# Shaping a minibinder for a bacterial A/B barrel protein

The target is a bacterial stress-response A/B barrel domain-containing protein.

Target sequence: MRYICALLLASLLAGCATTQTKQPPKENAMIVHSVFFKLKHDKGSPAETGFLEKAAGLASIPGVGNFQVLKETSPKNHFAFGLSMEFADQAAYDGYNNHPEHVAFVQDIWLNEVEDFQEIDYVPLVK

Starting binder: QQQQRSSERFQNLLRLAEILARSYGGEFRREFEELMRRTARNRAEQERELRRFLVDYMVYRPLR

Backbone model:
Amino acid sequence: MRYICALLLASLLAGCATTQTKQPPKENAMIVHSVFFKLKHDKGSPAETGFLEKAAGLASIPGVGNFQVLKETSPKNHFAFGLSMEFADQAAYDGYNNHPEHVAFVQDIWLNEVEDFQEIDYVPLVK
Amino acid sequence: QQQQRSSERFQNLLRLAEILARSYGGEFRREFEELMRRTARNRAEQERELRRFLVDYMVYRPLR
Repeated sequence: MRYICALLLASLLAGCATTQTKQPPKENAMIVHSVFFKLKHDKGSPAETGFLEKAAGLASIPGVGNFQVLKETSPKNHFAFGLSMEFADQAAYDGYNNHPEHVAFVQDIWLNEVEDFQEIDYVPLVK
Repeated sequence: QQQQRSSERFQNLLRLAEILARSYGGEFRREFEELMRRTARNRAEQERELRRFLVDYMVYRPLR
């Protein structure tokens, strides 16, 4: 039902952003998945740009919401880039993790090109 | 050239394993150390198995 309603309401929800319909009383918490990383590639190189373009492709995996490729603006650590995305629940997160496109990205790109990283998952503490 | 690239790939996998060891703790470390011992005589096998091991933890067995 929910995925059928989501399909039918995709265009209407954009127009109904101002209406506060009550969410179901017990819901899976939205998961904010973030990874911050330093690449082996030289700053500004074509290889750096190529990695970030491939990472941006992960946004098309079913269940991924609010996907962002991020660049550090203040030098408080050595992770020049990040990815941020959201999942409606654990099942959506698991679906992303196990998706063939994500597996291929990790196996063929991430493990070869990332020098250092930190991965952090959060749920909102207060709704 | 090609050997140098292969060595650099393997060293990168070791570095990423160390990063994951700090997150996953003792079970990861035991499995990692056993894998490294089991494959020590064959570097190509060791790299393949280490890559599979890291993919498994990053994709199929994430923390939680």

All structures and mutation outcomes here are inferred from computed predictions, and none is measured.

## The binder's helices along target V103 to F117

Step 1. Is the binder with L13R and R51M an improvement over the starting design?

Result: No, it is predicted to be a large step backward. Binder L13 rests against target L111, and binder R51 hydrogen-bonds to target N112 and the Q107 backbone. The variant cannot be placed reliably, perhaps because it brings a charge to a greasy spot while giving up those bonds.

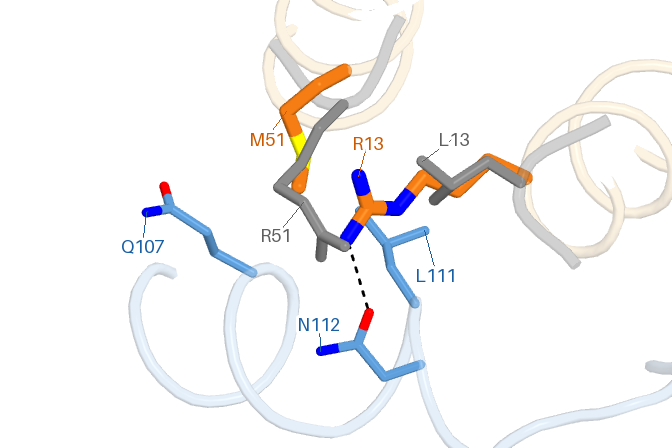
L13R and R51M near target Q107, L111 and N112, with old side chains gray, new ones orange and target residues blue. Dashes in these pictures mark polar contacts in a single prediction; the description keeps to bonds found in a majority of the models.

Step 2. With R15H and V59L, does the binder become less sticky?

Result: Yes, it is modelled as less sticky. Binder H15 keeps the hydrogen bond to the target's E115 backbone but loses the packing there. Binder L59 keeps target V103, loses V106 and forms a backbone hydrogen bond to target N97. The whole binder shifts, and either mutation could be responsible.

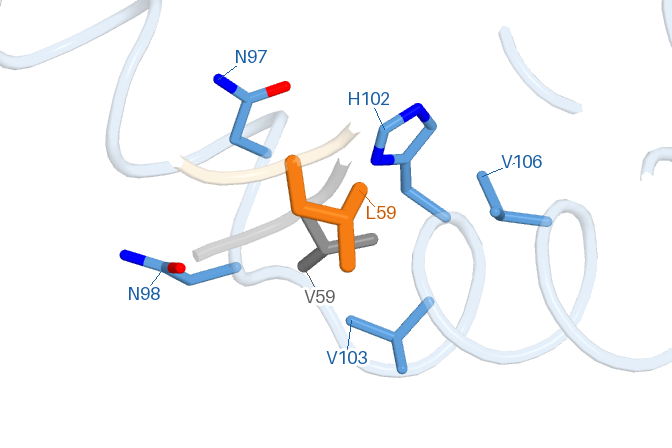
V59L near target N97, V103 and V106.

Step 3. Would ordering N12Q give us a better binder?

Result: No, we expect an equivalent one. Both amides lie against target K40 and hydrogen-bond to the target backbone at L111 and V114. The longer glutamine also reaches target N112, but binder R15 loses its hydrogen bond, so the changes may cancel.

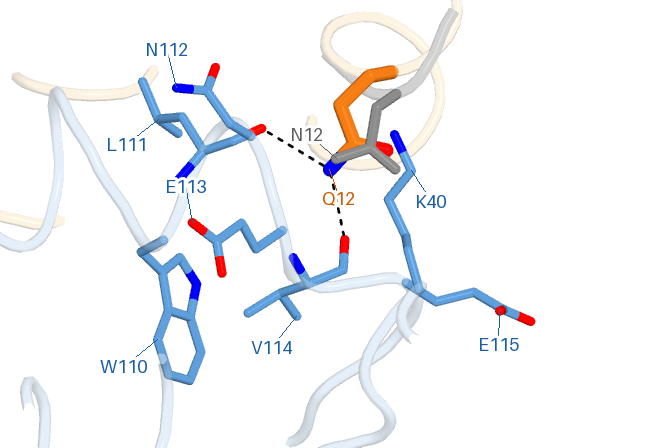
N12Q near target K40, L111, N112 and V114.

Step 4. Would V55I with V59L be a gain or a loss for binding?

Result: A large predicted loss. Binder V55 sits on target Q107, and binder V59 on target V103 and V106. No dependable arrangement emerges for the variant, suggesting little spare room against this target helix.

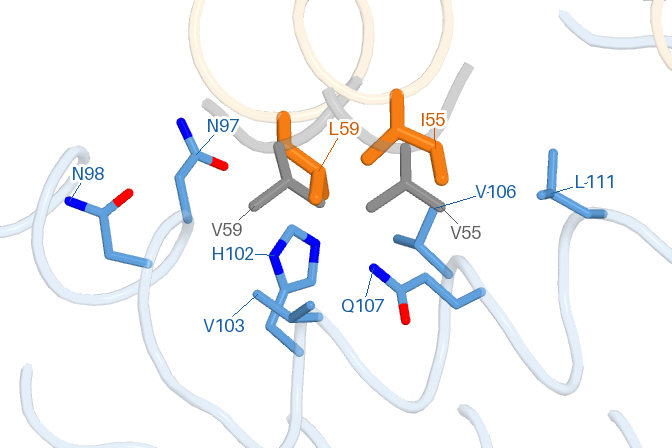
V55I and V59L near target V103, V106 and Q107.

Step 5. Would you expect R15P, L16F and L54R to help the binder engage?

Result: No, they should greatly hinder engagement, according to the prediction. Binder R15 meets target E115, while both binder leucines cover target L111. The new contacts are uncertain, but proline may disrupt the first helix, and arginine is a poor partner for leucine.

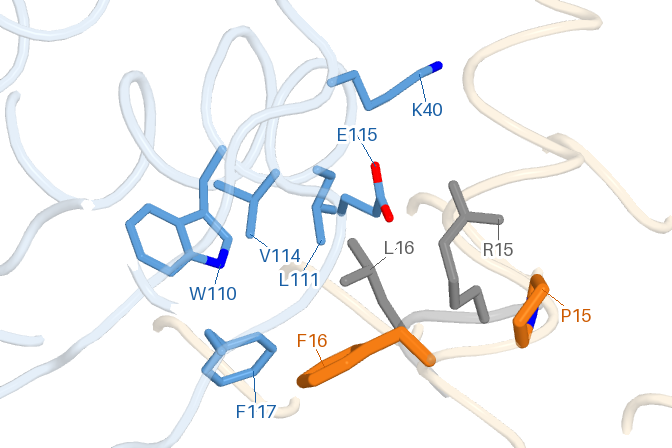
R15P and L16F, laid onto the earlier pose, near target L111, E115 and F117.

Step 6. Do L13V, R51Q and V59Y hurt binding?

Result: Yes, predicted binding suffers badly, and no clear docking remains. Shorter side chains at binder positions 13 and 51 may fall short of target L111 and N112, while tyrosine may crowd target V103 and V106.

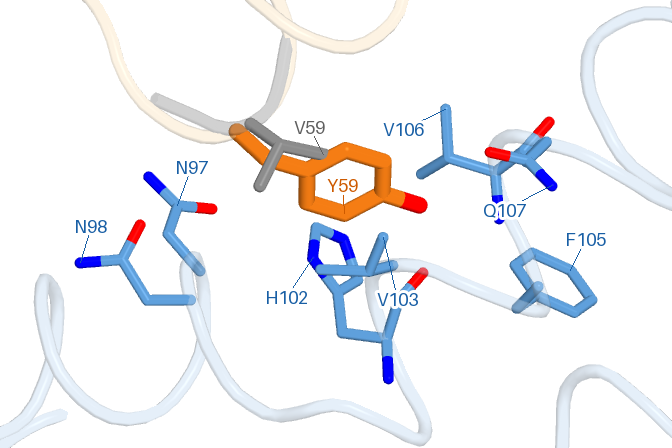
V59Y, laid onto the earlier pose, near target V103 and V106.

Step 7. Is the variant with L13I, L16K and R51H an improvement?

Result: No, it is a predicted step backward. Binder I13 loses target L111, and binder H51 lacks arginine's hydrogen bonds. Binder K16 bonds to the target's V114 backbone, but leaves target F117 and sits near the positive target K40, which probably repels it.

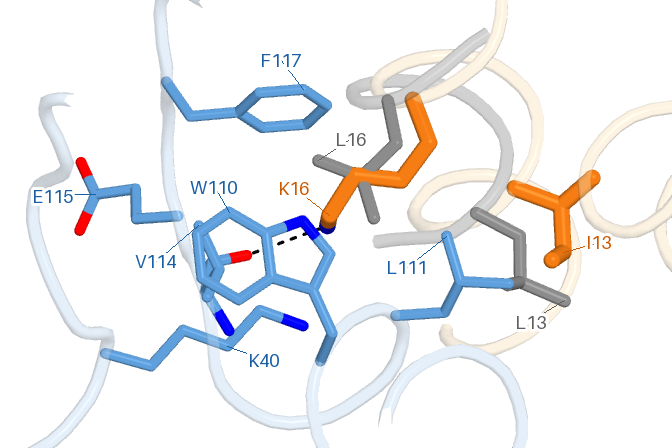
L13I and L16K near target K40, L111, V114 and F117.

Step 8. With L16V, R51K and Y60F, does the binder become less sticky?

Result: No, it is modelled as about equally sticky. Binder V16 keeps target L111 but loses F117, binder K51 trades hydrogen bonds for packing against target Q107 and L111, and binder F60 stays on target N98. These changes are tolerated together, but the starting binder remains the best design so far.

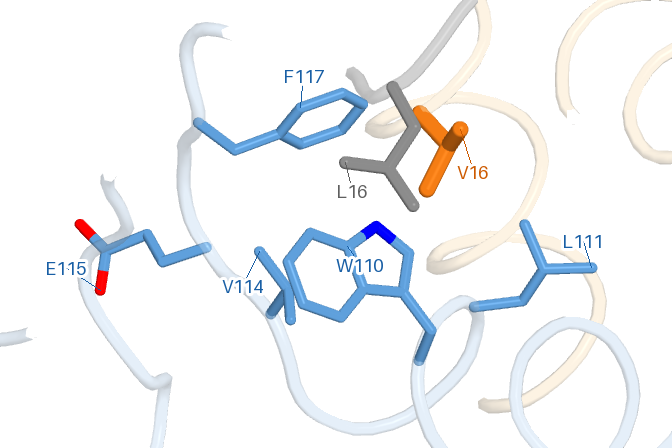
L16V near target L111 and F117.

## The target strand from D116 to E119

Step 9. Would ordering I19A give us a better binder?

Result: Yes, we expect a better one, and I19A is carried forward. In the binder's first helix, isoleucine touches target D116 and F117, whereas alanine touches only F117. Trimming it may leave room for the salt bridge that appears between binder R22 and target D116. That bridge also forms in steps 2, 7 and 8, however, so it does not guarantee a gain.

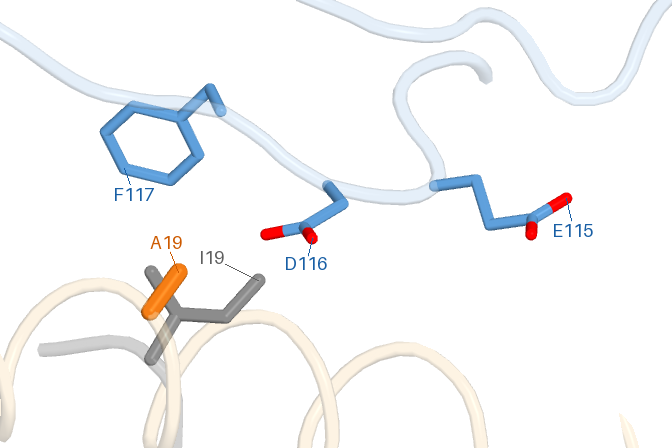
I19A near target D116 and F117.

Step 10. Would adding S23M and Y60F be a gain or a loss?

Result: A predicted gain, and both join the best design so far. Binder S23 only grazes target Q118, while the long, flexible methionine lies along target F117, Q118 and E119. Binder F60 meets target N98 as tyrosine does. The added packing is a plausible cause, though neither mutation is tested alone.

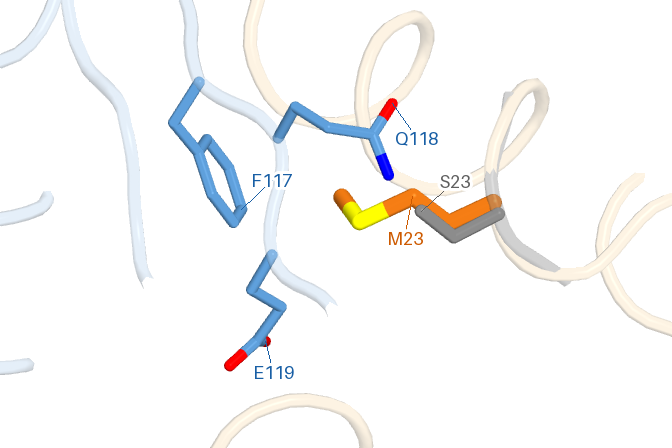
S23M, with the old binder laid onto the new pose, near target F117, Q118 and E119.

## Around target L111 and F117

Step 11. Would you expect L54F, M58I and L63N to help the binder engage?

Result: Yes, they are predicted to help, and all are kept. In the binder's third helix, F54 offers target L111 a broader nonpolar face, while I58 keeps target V106 and F117 but releases W110 and L111. Binder loop residue 63 goes from brushing target Q90 to also brushing Y93, D94 and D121. The contacts do not single out a cause.

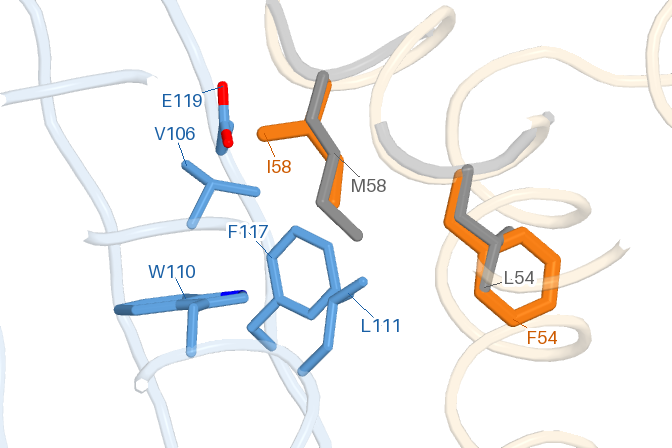
L54F and M58I near target V106, W110, L111 and F117.

Step 12. Do N12H and R22E hurt binding?

Result: Yes, they hurt predicted binding. Binder H12 retains asparagine's contacts and adds target L111 and N112. Binder E22, however, loses the salt bridge to target D116. Offering an acid to another acid is the likelier problem, though the pair cannot be separated.

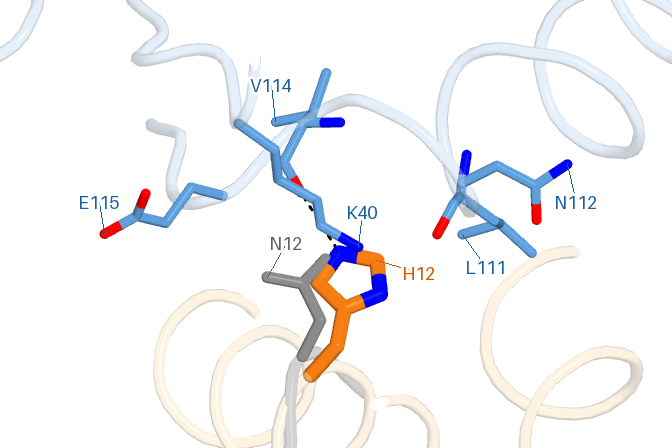
N12H near target K40, L111, N112 and V114.

Step 13. Is the variant with A19R, M23F and V59A an improvement over the best design so far?

Result: No, it is computed to be a large step backward, with no trustworthy placement. Binder A19 and M23 both rest on target F117, where bulkier replacements may not fit. Alanine at binder position 59 may also be too small to span target V103 and V106.

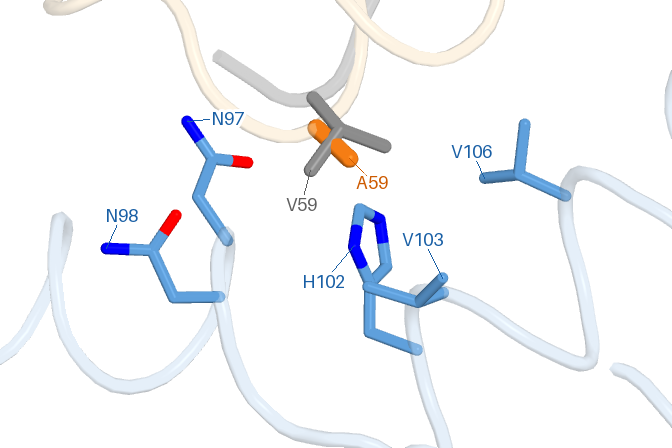
V59A near target V103 and V106.

Step 14. With L20Y, does the binder become less sticky?

Result: Yes, it is modelled as far less sticky. Tyrosine still touches target F117 and even adds a hydrogen bond to target W110, but binder I58 loses its own contact with F117. The larger, more polar ring probably disturbs packing that matters more than the new bond.

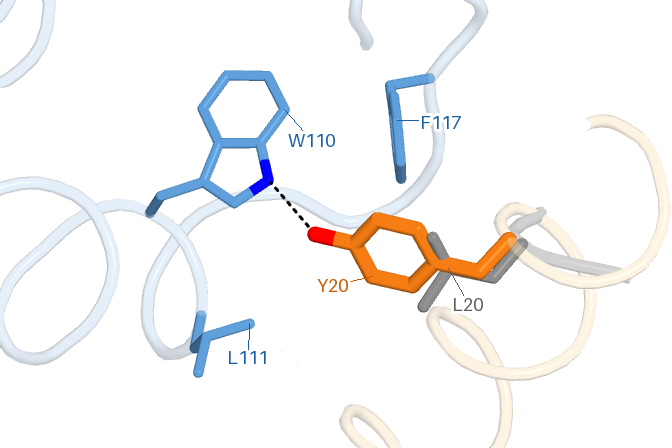
L20Y near target W110, L111 and F117.

Step 15. Would ordering F54N give us a better binder?

Result: No, we expect a much worse one. Binder F54 covers target L111, and with a small polar amide there, the complex becomes uncertain. Since this mutation comes alone, it is good evidence that the position needs nonpolar bulk.

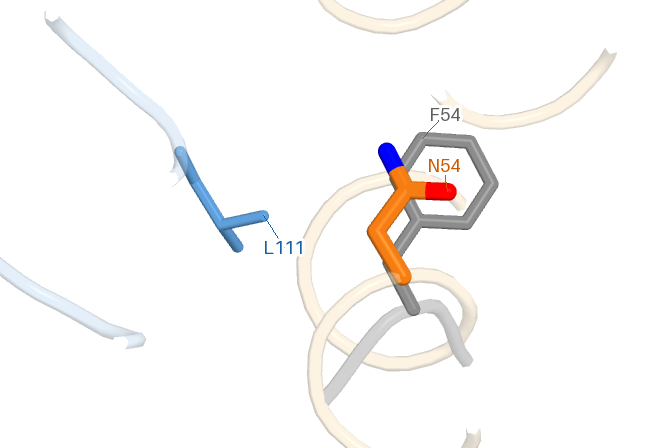
F54N, laid onto the earlier pose, near target L111.

## The binder's first helix and C-terminal region

Step 16. Would A19N, R22A and F60V be a gain or a loss?

Result: A large predicted loss, with no settled binding geometry. Alanine cannot replace binder R22 in the salt bridge to target D116. Binder N19 may also suit target F117 poorly, and binder V60 may not reach target N98.

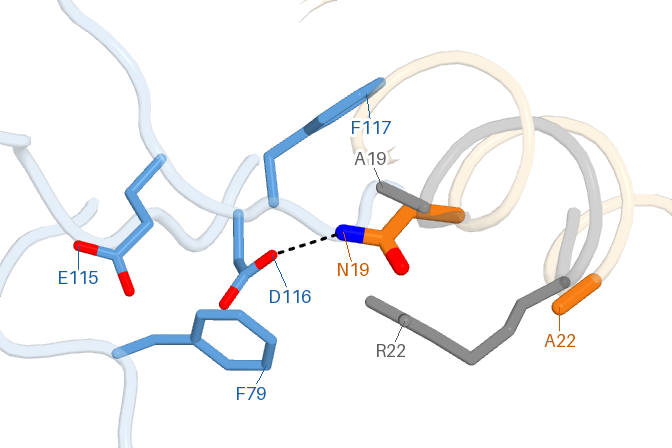
A19N and R22A near target D116 and F117.

Step 17. Would you expect L20V, P62K and N63K to help the binder engage?

Result: No, they are predicted to hinder it. Binder V20 still meets target F117, perhaps less snugly than leucine. The lysines in the binder's tail give up light contacts around target N97, Q90 and D94. These small differences leave the cause unclear.

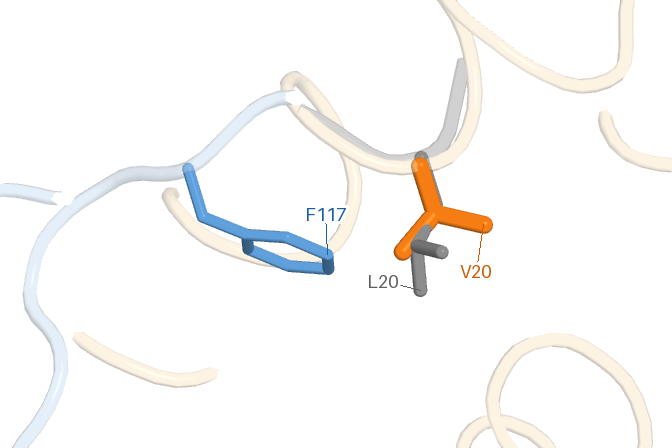
L20V near target F117.

Step 18. Do M23L and R51I hurt binding?

Result: Yes, predicted binding falls sharply. Binder L23 loses the target strand from F117 to E119, and binder I51 loses target L111 and the hydrogen bonds to target Q107 and N112. The binder adopts a different pose, possibly because it lets go of both regions at once.

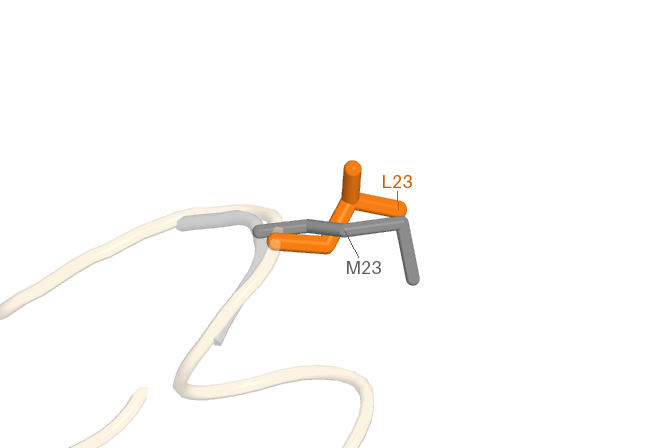
M23L, with the old binder laid onto the new pose.

Step 19. Is the variant with L16E and L20M an improvement?

Result: No, it is predicted to be a major setback. Binder L16 nestles among target L111, V114 and F117, and binder L20 also leans on F117. The variant's contacts are unresolved, but burying glutamate among nonpolar side chains is probably costly.

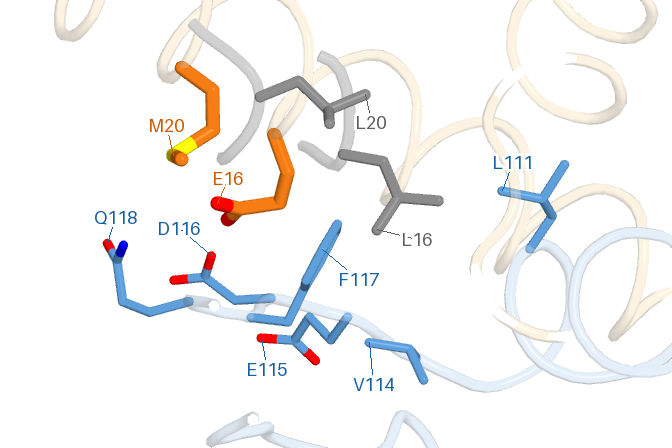
L16E and L20M, laid onto the earlier pose, near target L111, V114 and F117.

## What this target wants from a binder

The best design overall comes from step 11 and carries I19A, S23M, L54F, M58I, Y60F and L63N. It is predicted to bind far better than the start, with a confidently modelled interface.

Final binder: QQQQRSSERFQNLLRLAEALARMYGGEFRREFEELMRRTARNRAEQERELRRFFVDYIVFRPNR

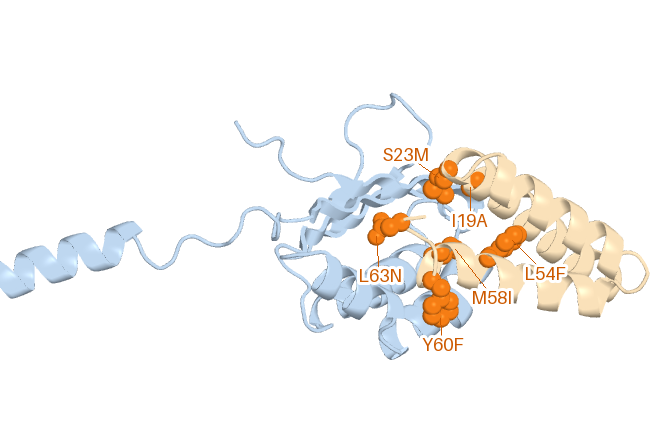
The final complex, with the target pale blue, the binder pale orange and side chains that differ from the start as orange spheres.

The predictions favor nonpolar cover over target L111 and F117, supplied by binder L16, A19, L20, M23, F54 and I58. Size matters: the best design is small at 19, has leucine at 20, and is long and flexible at 23. Compact binder V55 and V59 fit the target helix from V103 to Q107, and an aromatic ring at binder position 60 meets target N98.

Around that patch, they favor matched polar groups: an amide at binder position 12 for the target backbone, binder R22 for target D116, and a long, basic side chain at binder position 51 near target Q107.

The clearest things to avoid are tyrosine at binder position 20 and asparagine at 54, each tested alone. The predictions also disfavor a charge at binder position 16 and replacements of binder R22 or V59, though that evidence comes only from combined mutations.